Side-chain replacements in an antibody Fv against a ParE-like toxin

The starting design is an antibody Fv that lies across a loop, a sheet and the flanking helices of its target, a ParE-like toxin domain protein from a type II toxin-antitoxin system of Bacillales. All structures and binding changes described here are computed, and none has been observed experimentally.

Target: MDLTFSLTKKMEKLIKKLEKRQRKLVDEYENKKEIILKNPGIGKTLKGDLSEYRVYDWTIQGTGIRLAYVYYMEDNHIVFVYFGTRENFYQELGRYVN

Starting design: VH: QVQLVQSGAEVKKPGASVKVSCKASGYSFTDYIISWVRQAPGQGLEWMGVIWLDDITDYAQKLQGRVTMTTDTSTSTAYMELRSLRSDDTAVYYCARQAAFYLYVWGQGTTVTVSS VL: DIQMTQSPSSLSASVGDRVTITCRASEDVGILLSWYQQKPGKAPKLLIYAARRLFTGVPSRFSGSGSGTDFTLTISSLQPEDFATYYCQQYDYPGTFGQGTKLEIK

Computed backbone of the complex, before any changes:
């Protein structure tokens, strides 16, 4: 089954907002998205009720960045939900999945 | 085995507040997502809001300013408080444990009746 | 908010019938749609999530399909315990429910 992906509406809005003023961050996201699409299991799972979320971490100039997604293996489909700094990550993730 | 047990039925007058409790059993409460959903008599389900990881909340726009959702991790209990009650707040109130994009464990419901 | 419209509002069917219920979103919600069953006086129960994924313990006669704006719940051979009200819910932007479809015995 071919791998497919989608973004939540809030993630789409986040990307559009960043494209205007922070293109380098969008380029970083696009690069890491490609890595995840080639290896969907690469992100670490979260705990408890968050266990369907996977996160992939990297650093930009000393700042930690985290990309959150859900991988539905039987459908071979990924939903990208948020990315941002690791500071306040869970607070922001909650806003972007609700 | 995960269960959510809610507090008992409430009868309130317009203008009052109600606080419904939702106690989790059979698991740790440290990494939870609890949504609240209500259902007026003879009506469908209406999402009210969600509490995520100890006071991170998102509320339905029509309820902004009237609703507060909280947790007490020491008792594994979530709370929903609805203020300035009106007769159209009469409903069964459910708590539900949320995974990423669905509600997989539901409480038994709490009937709140608001009558003048 | 994203509006979810279910069709039909109610229907009557006999045991053994194939039943379909549809749900239409006012905006594209991808696959972020779930289906619930509710019997009178009871809390809802999850049937389907991510449009077509069967929740653990749900009988295989239930199936879901669709993406984007149009979704279908199918019961392939109706059983006596399936007479209930069915709700869809989207979760891409504040989780909103359809108005429900009541399935009654003919």

Numbering runs sequentially along each chain, without an antibody numbering scheme. The heavy chain grips the target loop from K47 to Y53 through CDR-H1 and CDR-H3, while CDR-H2 rests on the target helix carrying Y90, L93 and G94. The light chain covers target strand residues Y72 and V79, pairs arginines with target E74 and D75, and reaches target K9 and K10 with CDR-L3. Each mutant is compared with the baseline, the best design up to that point.

1. In silico, the affinity of the heavy-chain Y102→T mutant falls far below that of the baseline. This CDR-H3 tyrosine lies against target E52 and hydrogen-bonds to it, whereas the mutant cannot be placed reliably on the target. Threonine keeps a hydroxyl, but probably holds it too close to the backbone to reach, and has no ring to cover the glutamate.

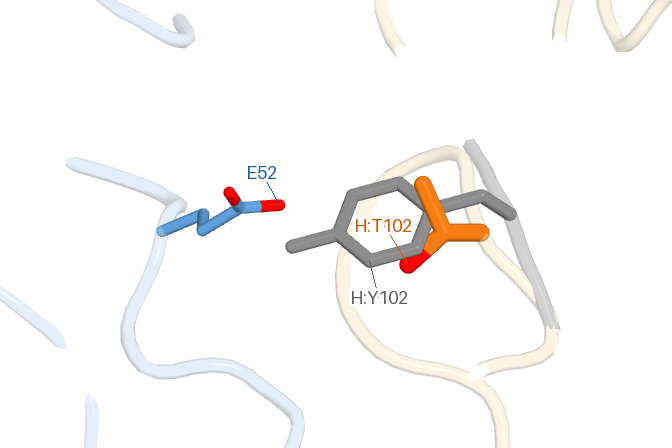
Heavy-chain Y102→T near target E52, overlaid on the earlier pose, with the old side chain gray, the new one orange and target residues blue. Throughout, dashed lines are the polar contacts of just the one model drawn; a bond that most other predictions lack is treated as absent in the text.

2. There is reason to expect that heavy-chain R97→Y makes binding much weaker. The arginine, at the base of CDR-H3, forms a salt bridge with target D49, and no dependable arrangement of the complex emerges without it. A neutral ring presumably cannot stand in for a positive charge beside this carboxylate.

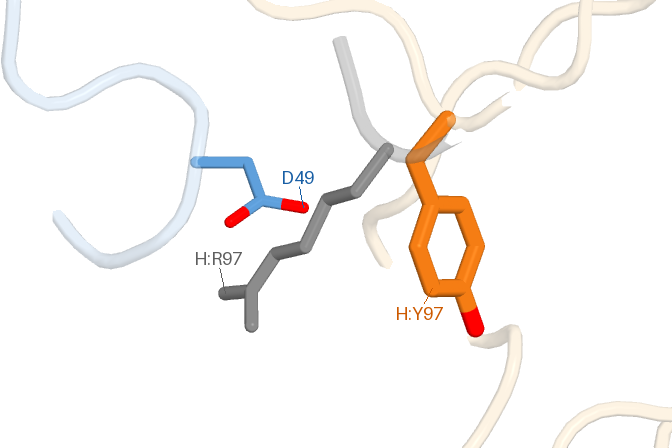
Heavy-chain R97→Y with target D49.

3. When heavy-chain F101→L is introduced, the predicted complex is far weaker. F101 extends from CDR-H3 onto target V70 and V79, a hydrophobic patch on the sheet. Leucine is also hydrophobic, yet the mutant's position on the target is uncertain, which suggests that the reach or flat shape of the ring matters.

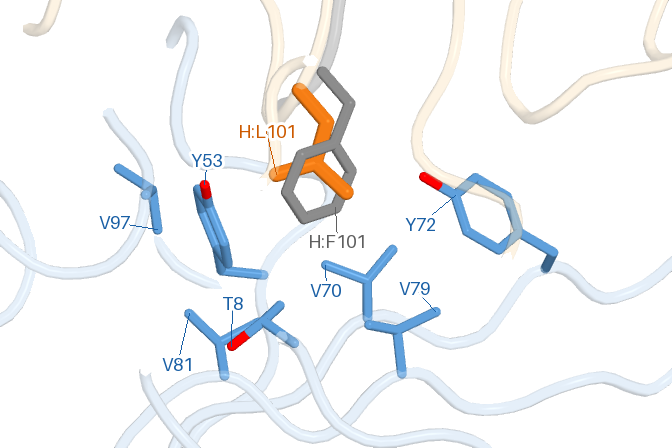
Heavy-chain F101→L among target residues including Y53, V70, Y72 and V79.

4. In the heavy-chain D31→Y mutant, the modelled association with the target is stronger than in the baseline. Both residues at this CDR-H1 position lean on target K47 and make a backbone-to-backbone hydrogen bond with target D49, so the contacts do not explain the gain. Tyrosine may cover the lysine's aliphatic stem better, or it may help to remove a negative charge near target D49. The replacement is carried forward.

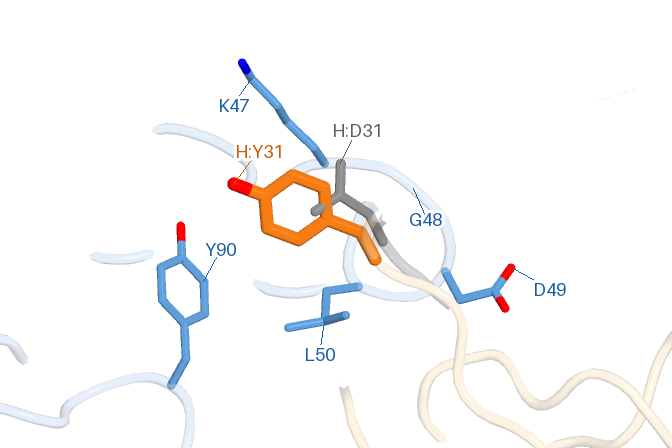
Heavy-chain D31→Y beside target K47, G48, D49, L50 and Y90.

5. Light-chain L32→G, when placed in the baseline, shifts predicted binding sharply for the worse. This CDR-L1 leucine touches target V79, on the same patch that heavy-chain F101 reaches, and the mutant has no well-defined binding mode. Glycine likely leaves a hollow there and may also loosen the loop.

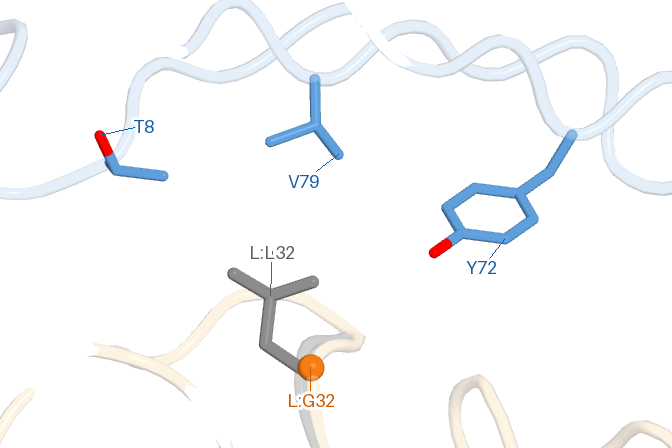
Light-chain L32→G, overlaid on the earlier pose, with target T8, Y72 and V79.

6. Heavy-chain Y102→L, compared with the baseline, is predicted to reduce affinity greatly. Leucine offers more nonpolar bulk than threonine did, but cannot reproduce the tyrosine's hydrogen bond to target E52, and again the complex does not settle convincingly. Hydrophobic bulk alone seems a poor match for this acidic neighbor.

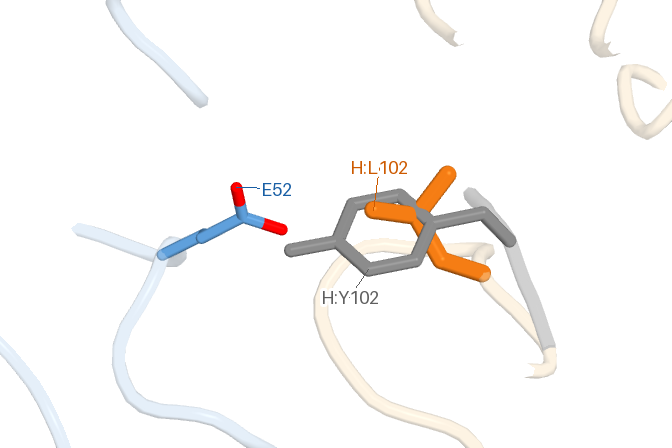
Heavy-chain Y102→L, overlaid on the earlier pose, with target E52.

7. The computed affinity of the light-chain A50→W mutant drops steeply relative to the baseline. The CDR-L2 alanine already sits against target Y72, as do light-chain I31 and Y49. The tryptophan mutant yields no trustworthy placement, most plausibly because an indole does not fit where a methyl group is enough to make contact.

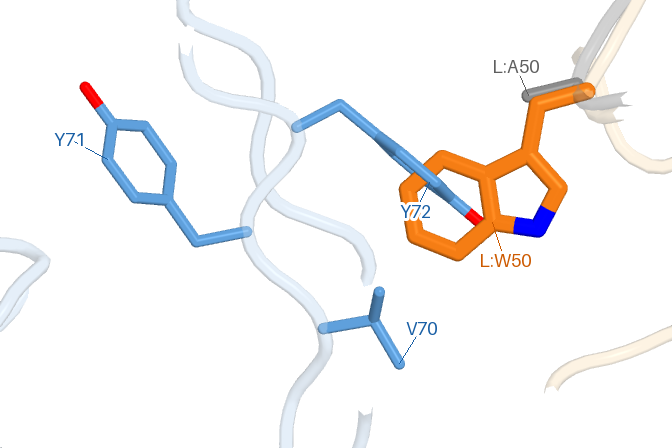
Light-chain A50→W, overlaid on the earlier pose, with target V70, Y71 and Y72.

8. Light-chain D92→S can be expected to weaken binding. In the baseline, this CDR-L3 aspartate contacts target T8 and K9, with a hydrogen bond to the lysine's backbone and a salt bridge to its side chain. Serine only grazes those residues, and light-chain E27 also loses its contact with target K9. The smaller side chain apparently gives up these interactions and supplies nothing in return.

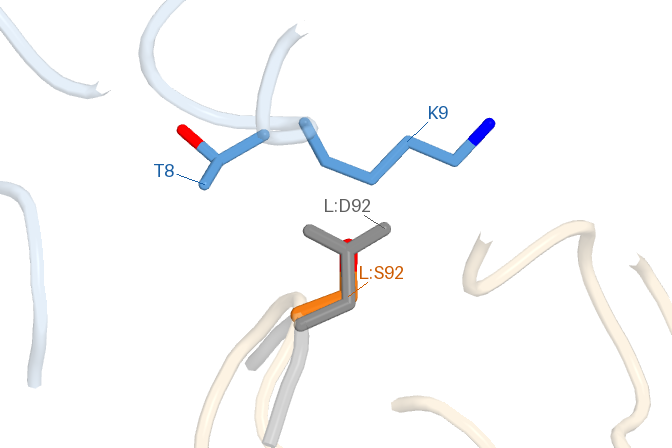
Light-chain D92→S with target T8 and K9.

9. With heavy-chain Y31→W/light-chain I31→S introduced, the modelled complex is much weaker. In the baseline, the tyrosine meets target K47 and D49, and the CDR-L1 isoleucine lies on target Y72 and H77. The double mutant cannot be positioned with any certainty. Tryptophan may be too large, or serine may strip away useful nonpolar contact, but neither replacement is tested alone.

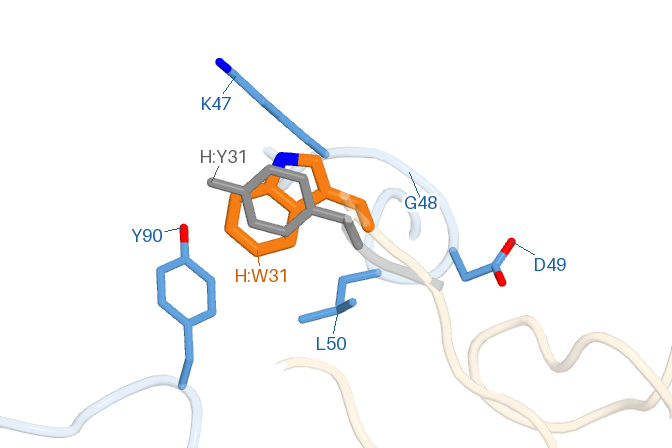
Heavy-chain Y31→W, overlaid on the earlier pose, with target K47, G48, D49, L50 and Y90.

10. In the heavy-chain Y102→F mutant, the predicted hold on the target is far weaker than in the baseline. The ring still rests against target E52, but the hydrogen bond is gone and the Fv shifts. Heavy-chain A100 also loses its backbone hydrogen bond to target E52, and light-chain E27 comes away from target K9. Since only a hydroxyl is removed, this mutant and the threonine and leucine ones together suggest that the site needs a hydrogen-bond donor held out at the length of a tyrosine.

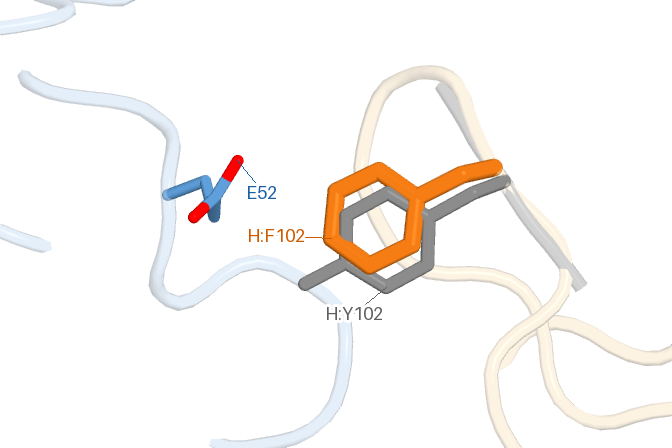
Heavy-chain Y102→F with target E52.

11. Placing heavy-chain F101→M/light-chain R53→Y in the baseline moves computed binding strongly in the unfavorable direction. In the current baseline, F101 only brushes target Y53, V70, Y72 and V81, while the CDR-L2 arginine lies along target Y72 and E74 and forms a salt bridge with the latter. No reliable complex is obtained for the mutant. Losing the ring would fit the earlier leucine result, and losing the charge could also be costly, so the two effects cannot be separated.

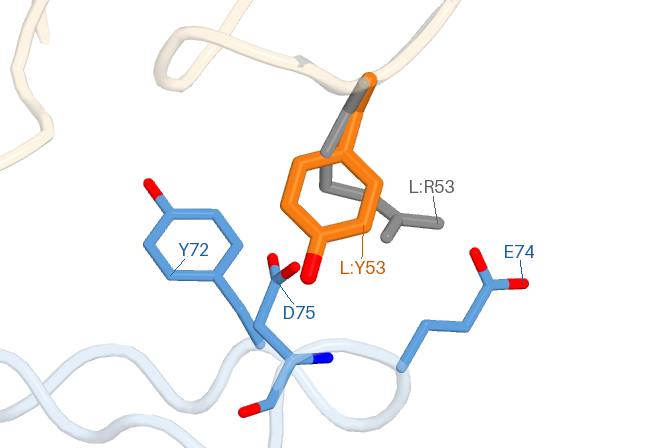
Light-chain R53→Y, overlaid on the earlier pose, with target Y72, E74 and D75.

12. Heavy-chain W52→F is predicted to enhance affinity over the baseline. The CDR-H2 tryptophan contacts target L50, Y53, L93, G94, V97 and N98, and hydrogen-bonds to the backbone of target Y90. Phenylalanine keeps the nonpolar core of target L50, L93, G94 and V97 but gives up the rest. The lost contacts do not account for an improvement, though the smaller ring may sit more comfortably between loop and helix. F52 joins the baseline.

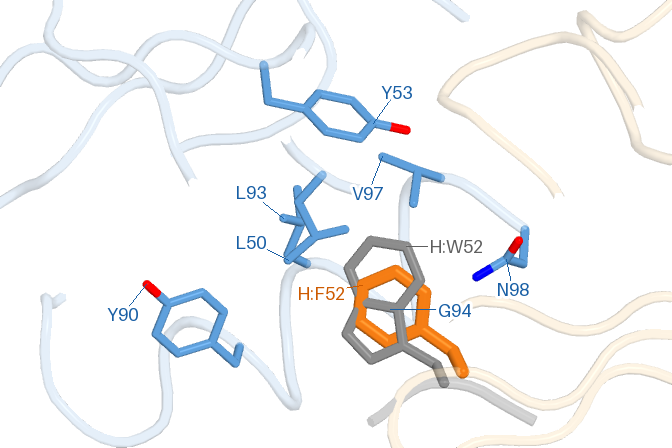
Heavy-chain W52→F among target residues including L50, Y90, L93, G94 and V97.

13. In silico, the heavy-chain A99→K mutant improves on the baseline's affinity. The CDR-H3 alanine scarcely reaches target D49 and E52, whereas lysine lies along target D49 and hydrogen-bonds to target S51. Heavy-chain A100 loses its side-by-side contact with target E52 in the process. A long, positive side chain plausibly suits this acidic loop, although no new salt bridge appears. K99 is kept.

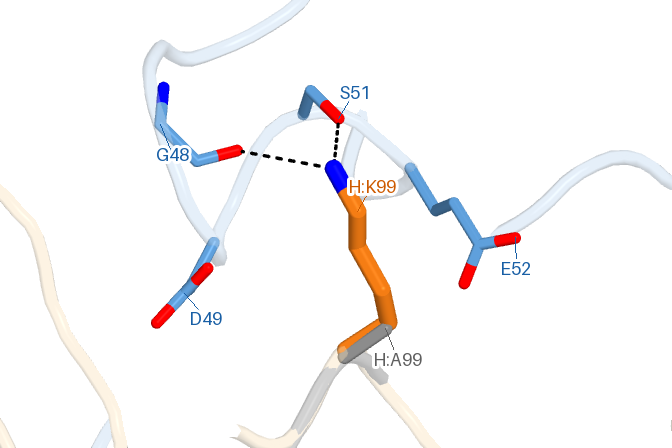
Heavy-chain A99→K with target G48, D49, S51 and E52.

14. The expectation for heavy-chain I56→T is weaker binding. The CDR-H2 isoleucine spans Q91, G94 and R95 along the target helix, and threonine retains only the contact with Q91. The larger nonpolar side chain probably covers the exposed glycine and the neighboring side-chain stems more fully.

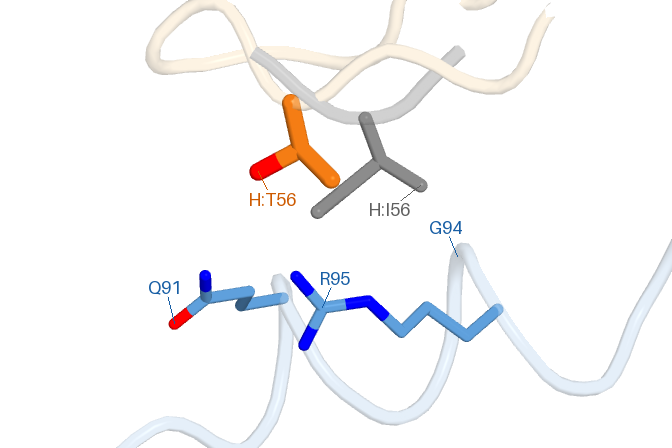
Heavy-chain I56→T with target Q91, G94 and R95.

15. When light-chain D92→Y/P94→G is introduced, the predicted complex is tighter. In this baseline the aspartate engages only target K9. Tyrosine spreads over target T8, K9 and E12, hydrogen-bonding to E12 and, backbone to backbone, to K9. Nearby in CDR-L3, proline hardly meets target N98, while glycine, which has a free backbone amide, hydrogen-bonds to it. Heavy-chain W47 gains contact with target N98, heavy-chain F52 reaches target Y90, and heavy-chain D58 recovers its salt bridge with target K10. Against this, light-chain I2 and E27 no longer press on target K9, and light-chain D28 loses its hydrogen bond to that residue. Both replacements are kept, and neither can be credited alone.

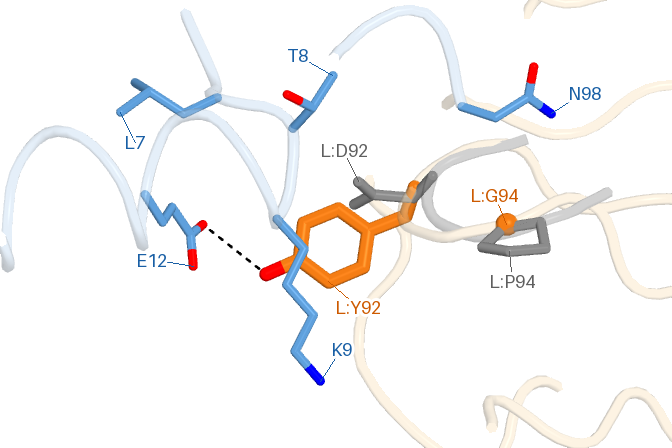
Light-chain D92→Y/P94→G with target L7, T8, K9, E12 and N98.

The best design overall carries heavy-chain D31→Y/W52→F/A99→K and light-chain D92→Y/P94→G. It is predicted to bind far better than the starting design, and its modelled interface is well defined.

Final design: VH: QVQLVQSGAEVKKPGASVKVSCKASGYSFTYYIISWVRQAPGQGLEWMGVIFLDDITDYAQKLQGRVTMTTDTSTSTAYMELRSLRSDDTAVYYCARQKAFYLYVWGQGTTVTVSS VL: DIQMTQSPSSLSASVGDRVTITCRASEDVGILLSWYQQKPGKAPKLLIYAARRLFTGVPSRFSGSGSGTDFTLTISSLQPEDFATYYCQQYYYGGTFGQGTKLEIK

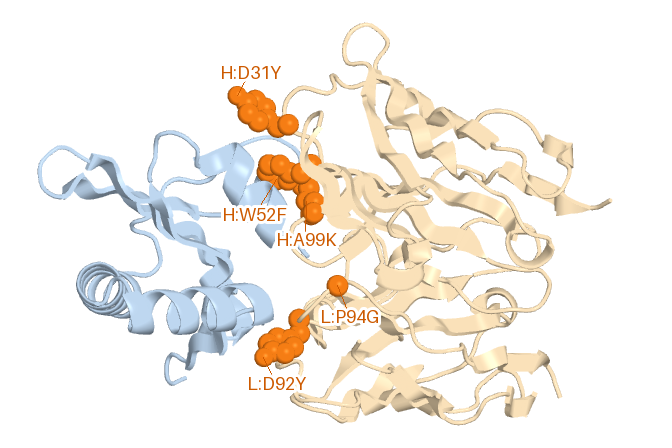
The whole final complex, with the target pale blue, the Fv pale orange and the side chains that differ from the start as orange spheres.

Against this target, the predictions favor a positive, hydrogen-bonding CDR-H3 facing the acidic loop: heavy-chain R97 for target D49, K99 for target D49 and S51, and Y102, with its hydroxyl, for target E52. Heavy-chain 31 does better as tyrosine than as aspartate beside target K47. The target's sheet calls for nonpolar side chains of the right size, with heavy-chain F101 and light-chain L32 over target V79 and a small light-chain A50 against target Y72. Along the target helix around G94, phenylalanine is preferred at heavy-chain 52 and isoleucine at heavy-chain 56. Light-chain Y92 and G94 are favored as a pair, reaching target K9, E12 and N98. Light-chain I31 and R53 are sensible to retain, though neither is tested alone.

The predictions argue against removing the charge at heavy-chain 97, the hydroxyl or ring at heavy-chain 102, or the ring at heavy-chain 101. They also disfavor small residues at light-chain 32, light-chain 92 and heavy-chain 56, and a bulky one at light-chain 50.